# Nanobody swaps against a Streptomyces DUF4265 domain-containing protein

Target sequence: MESQQGATADEVVAVTPVDDGHYLVRLSPGFCRGIAAGDVIAYDERNKSARVVERGGNIAVQVFHARVPADVIESFKGNAATIGGRVDGELESLVVLTFPVRVGFPSIESLLATLPEDGVEWEYGNVFDEQGEPLTWWKDIA

Starting nanobody binder, numbered sequentially along its chain: EVQLVESGGGLVQAGGSLRLSCVASGIYFTIKRAAWYRQPPGNERDWVATISPLRTSRADSVKGRFTVSRDNAKNTLYLQMNSLEPEDTATYYCWDMTNEIWGQGTLVTVSS

All structures and binding outcomes here are computed predictions, untested by experiment.

## Trial 1: L54W

Problem: The binder's Leu54, in CDR2, packs against Glu121 on a target strand. Is L54W predicted to be a gain-of-affinity swap?

Solution: No, predicted affinity is about unchanged. Tryptophan also reaches the target's Trp122, but the binder's Ser57 loses its hydrogen bond to the target's Gln131 backbone, perhaps offsetting the gain. The starting design remains the running best.

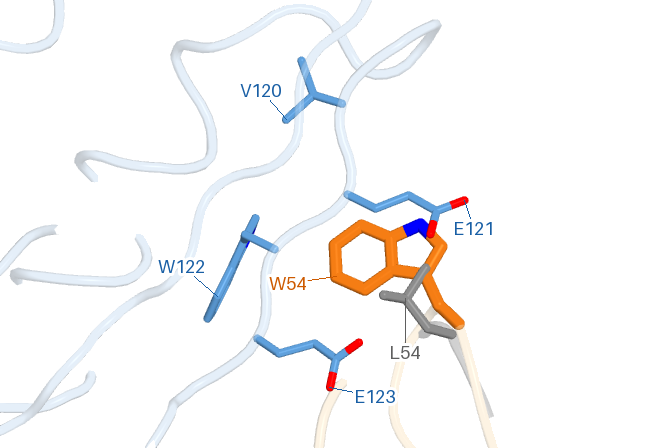
L54W beside the target's Glu121 and Trp122, with the old side chain gray, the new one orange and target residues blue. Only one of the repeated predictions is pictured each time, with dashes for its possible hydrogen bonds; only those that persist from model to model count as bonds in the text.

## Trial 2: E100M

Problem: The binder's Glu100, in CDR3, hydrogen-bonds to Trp138 on a target helix. Predicted gain, loss or no change from E100M?

Solution: A large loss, so Glu100 stays. Methionine packs against the target's Trp138 and Ala142, but the hydrogen bond disappears, and the binder's Met97 leaves the target's Phe105. Nonpolar packing seems a poor substitute for a carboxylate here.

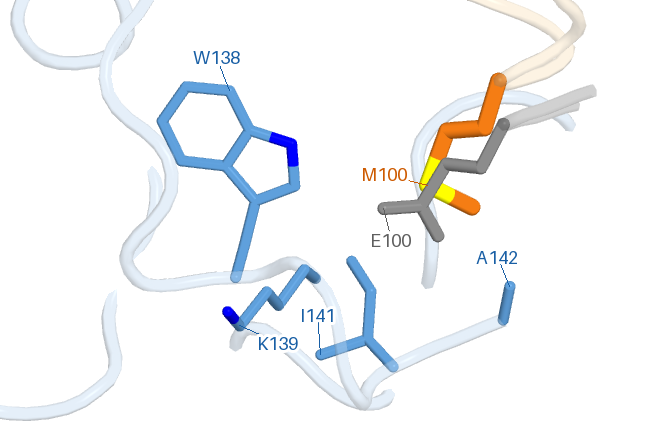
E100M near the target's Trp138, Lys139 and Ala142.

## Trial 3: A35V/E100M

Problem: The binder's Ala35, in CDR1, grazes the target's Pro134, while Glu100 bonds to the target's Trp138. Identify the impact of A35V/E100M on predicted binding strength.

Solution: It decreases sharply, and the pair is dropped. No reliable bound arrangement emerges. E100M is already costly alone, so valine evidently fails to rescue it, though its own effect is unknown.

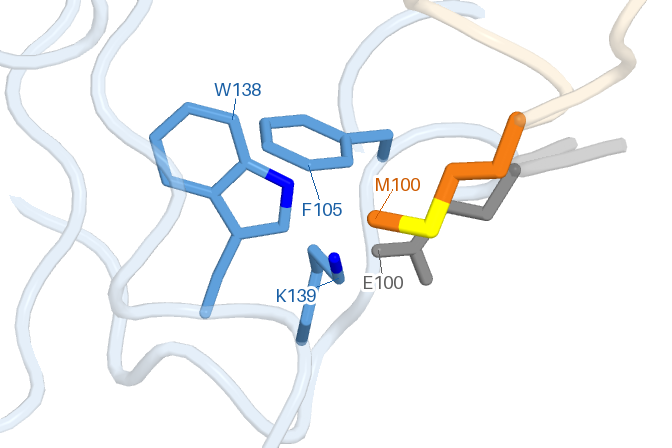
The E100M swap with the target's Phe105, Trp138 and Lys139.

## Trial 4: W95N

Problem: The binder's Trp95, in CDR3, rests on Pro134 in a target loop. What happens to predicted binding in the W95N variant?

Solution: It goes far down, so Trp95 stays. Asparagine makes no lasting contact, and the binder's Met97 trades the target's Phe105 and Tyr124 for Pro134. Aromatic rings stack well on proline, and this one may also hold CDR3 in place.

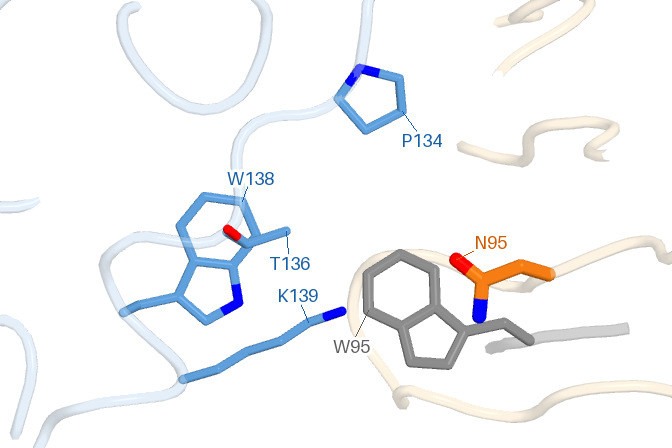
W95N near the target's Pro134 and Trp138.

## Trial 5: R33V

Problem: The binder's Arg33, in CDR1, forms a salt bridge with the target's Glu109 and packs against its Trp122 and Tyr124. Is R33V predicted to raise affinity?

Solution: Yes, predicted affinity improves, and R33V joins the running best. Valine sits against the target's Tyr124 and Phe128, while the binder's Lys32 now reaches the target's Glu109 and Trp122. A compact, uncharged side chain probably lets this aromatic patch settle closer, outweighing the lost salt bridge.

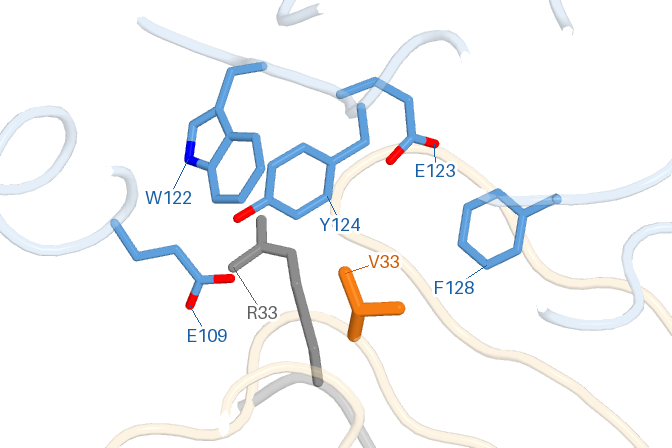
R33V among the target's Glu109, Trp122, Tyr124 and Phe128.

## Trial 6: T50I/S52R

Problem: In CDR2, the binder's Thr50 packs on the target's Phe128 and Pro134 and hydrogen-bonds to its Gly132 backbone. The binder's Ser52 bonds to the target's Glu123 and touches Phe128. Predicted gain, loss or no change from T50I/S52R?

Solution: A large loss, and neither swap is kept. The binder finds no dependable placement. Both swaps replace a small hydroxyl-bearing side chain with something larger, so crowding or lost hydrogen bonds could be responsible, but their effects cannot be separated.

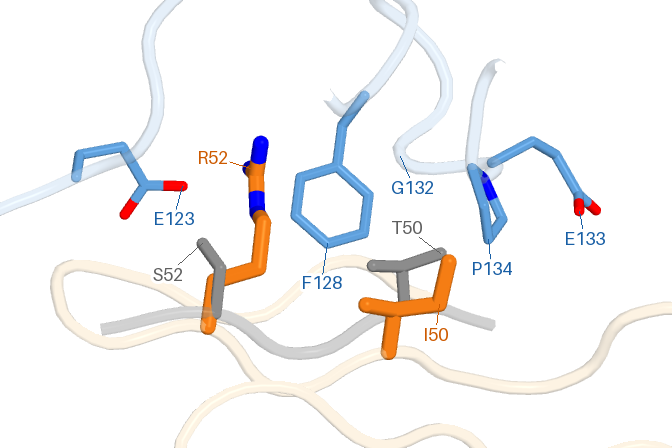
T50I/S52R with the target's Glu123, Phe128, Gly132 and Pro134.

## Trial 7: L54F/R55K

Problem: The binder's Leu54 now packs against the target's Phe64, Glu121, Trp122 and Glu123. Its neighbor Arg55 salt-bridges to Glu123 and lies against the target's like-charged Arg33. Identify the impact of L54F/R55K on predicted binding strength.

Solution: It decreases sharply, and the pair is dropped. Lysine keeps the salt bridge, but phenylalanine misses the target's Phe64 and Glu123, and the binder's Ser52 loses its hydrogen bond. CDR2 may sit less snugly, though this trial cannot apportion the blame.

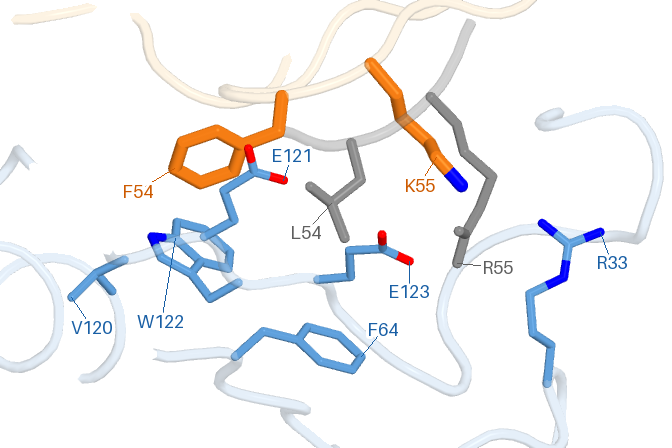
L54F/R55K with the target's Arg33, Phe64, Trp122 and Glu123.

## Trial 8: S52E

Problem: The binder's Ser52 hydrogen-bonds to the target's Glu123 and touches its Phe128. What happens to predicted binding in the S52E variant?

Solution: It likely stays put, and Ser52 is retained. Glutamate still touches Phe128 and gains a salt bridge with the target's Arg33, but sits near the negative Glu123. Attraction and repulsion may roughly cancel.

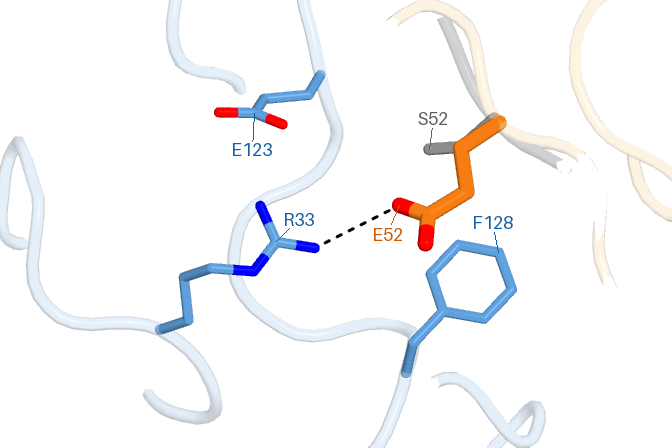
S52E with the target's Arg33, Glu123 and Phe128.

## Trial 9: L54I/S57A

Problem: The binder's Leu54 contacts the target's Phe64 and its strand from Glu121 to Glu123. The binder's Ser57, also in CDR2, touches the target's Gly132. Is L54I/S57A predicted to be a gain-of-affinity pair?

Solution: No, predicted affinity is about the same, and the running best stands. Both new residues keep their predecessors' contacts. Isoleucine matches leucine in size, and serine's hydroxyl has had no steady target partner since R33V, which may explain the tolerance.

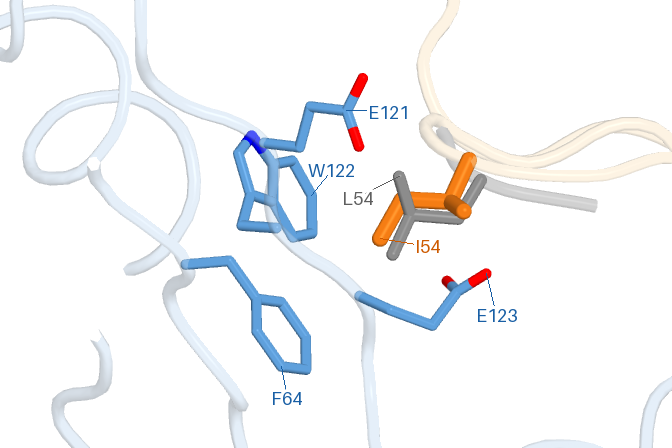
The L54I swap with the target's Phe64, Glu121, Trp122 and Glu123.

## Trial 10: L54F

Problem: The binder's Leu54 lies against the target's Phe64 and the Glu121 to Glu123 strand. Predicted gain, loss or no change from L54F alone?

Solution: A loss, so Leu54 stays. The ring touches only the target's Glu121 and Trp122, and the binder's Lys32, Val33 and Ala35 give up contacts. A ring may disturb the closer fit that follows R33V, whereas tryptophan in trial 1 has less packing to spoil. The steeper fall in trial 7 suggests that R55K adds a cost there.

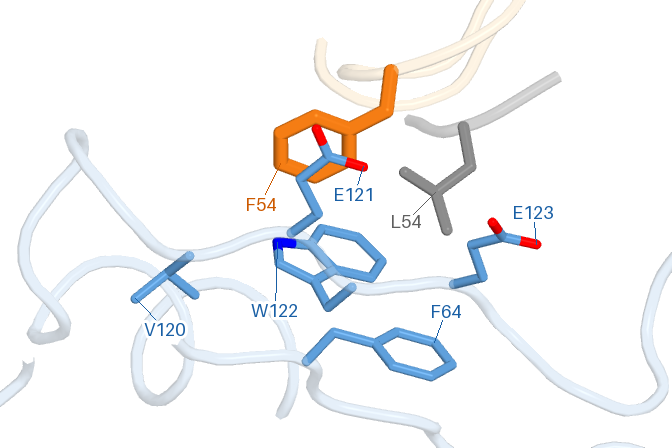
L54F near the target's Phe64, Glu121, Trp122 and Glu123.

## Trial 11: P53I

Problem: The binder's Pro53, in CDR2, packs against the target's Trp122. Identify the impact of P53I on predicted binding strength.

Solution: It decreases, and Pro53 stays. Isoleucine also touches Trp122, so the contacts do not explain the decline. Proline's rigid backbone may help shape the loop.

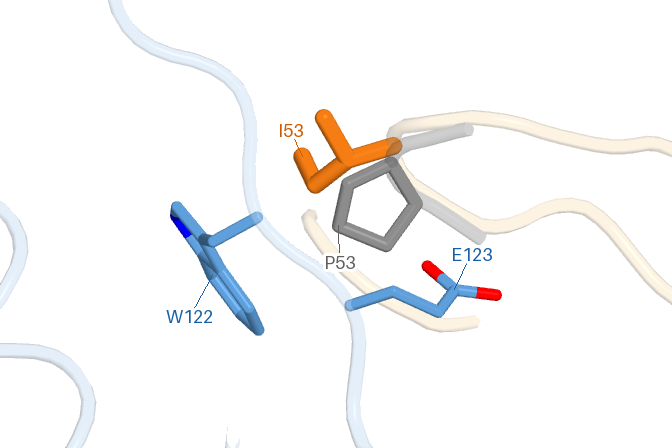
P53I beside the target's Trp122 and Glu123.

## Trial 12: L54Y

Problem: The binder's Leu54 touches the target's Phe64, Glu121, Trp122 and Glu123. What happens to predicted binding in the L54Y variant?

Solution: It likely goes down, and the swap is dropped. Like phenylalanine, tyrosine keeps only Glu121 and Trp122. The binder's Ser52 also loses hold of the target's Glu123 and Phe128, again suggesting that a ring fits this running best poorly.

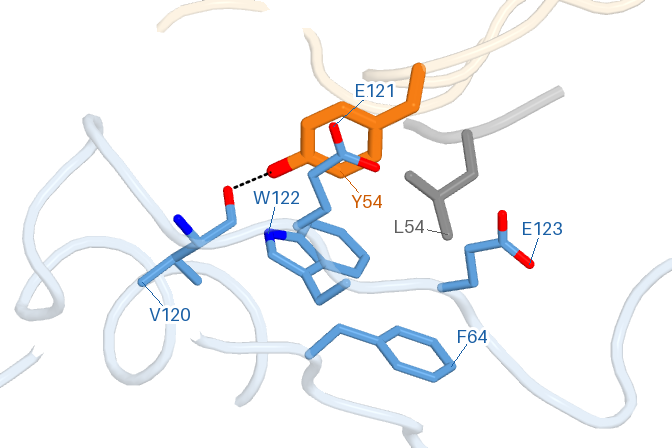
L54Y near the target's Phe64, Glu121, Trp122 and Glu123.

## Trial 13: R55L

Problem: The binder's Arg55 pairs with the target's Glu123 but also presses against the target's positive Arg33. Is R55L predicted to raise affinity?

Solution: No, predicted affinity is about unchanged, and Arg55 stays. Leucine only brushes these residues, while the backbone of the binder's Leu54 gains a hydrogen bond to Glu123. That bond and relief from repulsion may compensate for the lost salt bridge.

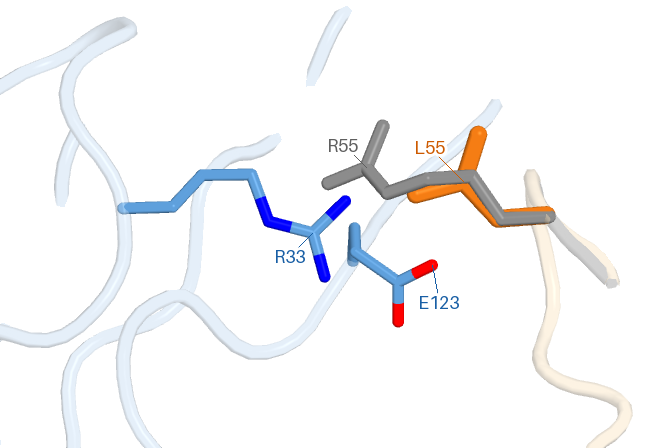
R55L with the target's Arg33 and Glu123.

## Trial 14: L54V/N99L

Problem: The binder's Leu54 packs on the target's Phe64 and the Glu121 to Glu123 strand, while its Asn99, in CDR3, skims the target's Pro106. Predicted gain, loss or no change from L54V/N99L?

Solution: Essentially no change, and neither is kept. Valine holds the target's Glu121 and Glu123 but loses Phe64 and Trp122, and Leu99 remains at the fringe of Pro106. A smaller aliphatic residue seems tolerable at position 54, although opposing effects could be hidden.

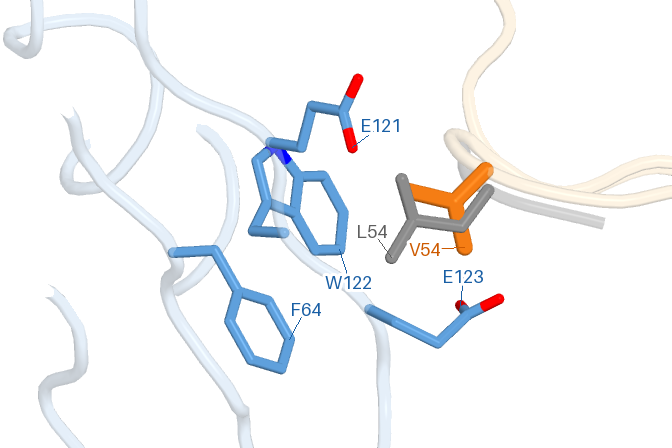
The L54V swap with the target's Phe64, Glu121, Trp122 and Glu123.

## Trial 15: R58Q/T98H

Problem: The binder's Arg58, in CDR2, has no persistent target contact. Its Thr98, in CDR3, packs against Phe105, Pro106 and Glu109 on a target helix and hydrogen-bonds to Glu109. Identify the impact of R58Q/T98H on predicted binding strength.

Solution: It is largely unaffected, and the running best stands. Gln58 is also out of contact. Histidine loses Phe105 but preserves the other interactions, including the hydrogen bond, which may be enough.

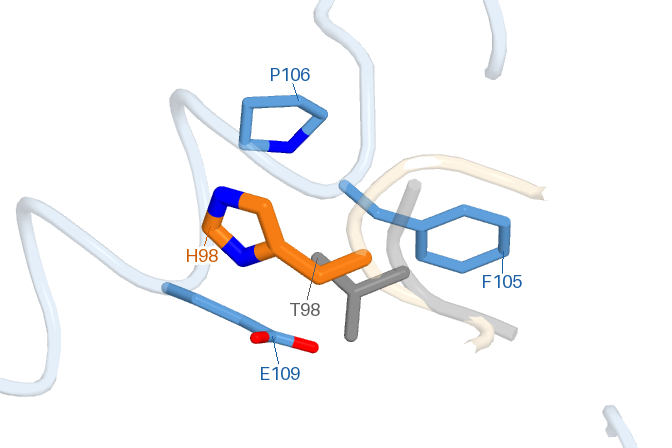
The T98H swap with the target's Phe105, Pro106 and Glu109.

## Trial 16: T50F

Problem: The binder's Thr50 sits against the target's Phe128 and Pro134 and bonds to its Gly132 backbone. What happens to predicted binding in the T50F variant?

Solution: It drops steeply, so Thr50 stays. The modelled complex has no trustworthy arrangement. Phenylalanine cannot replace the hydroxyl's bond and probably crowds the target loop, a reading that also fits T50I in trial 6.

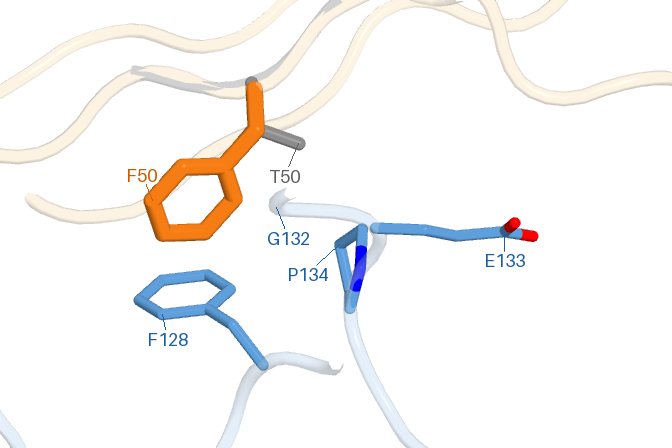
T50F laid onto the earlier design's pose, with the target's Phe128, Gly132 and Pro134.

## Trial 17: V33N/N99Y

Problem: The binder's Val33 packs against the target's Tyr124 and Phe128, and its Asn99 lightly touches the target's Pro106. Is V33N/N99Y predicted to be a gain-of-affinity pair?

Solution: Yes, predicted affinity improves, and both swaps enter the running best. Asparagine keeps valine's contacts, suggesting that compactness matters more here than hydrophobicity. Tyrosine packs against Pro106, and the backbones of the binder's Leu54 and Arg55 gain hydrogen bonds to the target's Glu123. Ring-on-proline packing is a plausible benefit, but neither swap is tested alone.

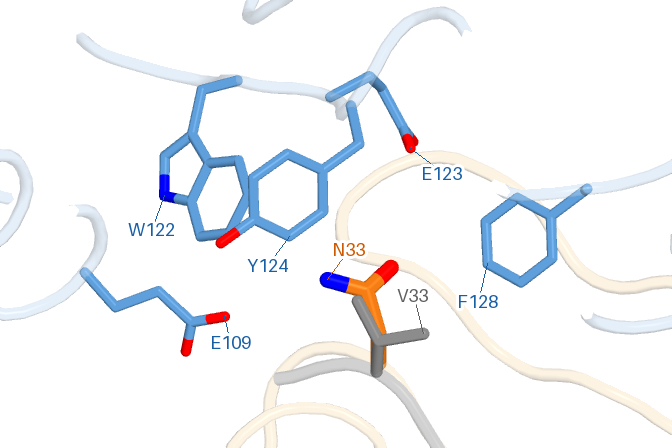
The V33N swap among the target's Glu109, Trp122, Tyr124 and Phe128.

## The overall best design

The design from trial 17 carries R33N/N99Y relative to the start. Its predicted binding is far better, and its interface is modelled with confidence.

Final sequence: EVQLVESGGGLVQAGGSLRLSCVASGIYFTIKNAAWYRQPPGNERDWVATISPLRTSRADSVKGRFTVSRDNAKNTLYLQMNSLEPEDTATYYCWDMTYEIWGQGTLVTVSS

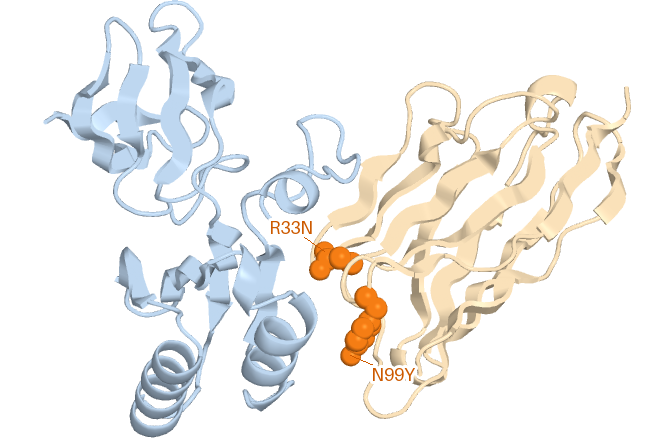
The final complex, with the target pale blue, the binder pale orange and side chains that differ from the start as orange spheres.

## What this target wants from a binder

The predictions favor a compact, uncharged residue at binder position 33, against the target's Tyr124 and Phe128, rather than arginine. Along the target's loop from Val127 to Pro134, they favor small, hydrogen-bonding Thr50 and aromatic Trp95 on the binder. The binder's Met97 and framework Trp47 also pack broadly here, though neither is varied.

At the target's Glu121 to Glu123 strand, the predictions favor binder Pro53 and an aliphatic residue at 54, while positions 52 and 55 tolerate some changes of charge. At the target's helices, they favor a hydrogen-bond donor at binder position 98 for Glu109, glutamate at 100 for Trp138 and Lys139, and possibly tyrosine at 99 for Pro106.

The binder swaps they disfavor are those that put nonpolar bulk at 50, replace Pro53, remove the ring at 95 or the carboxylate at 100, or place a ring at 54 once position 33 is small.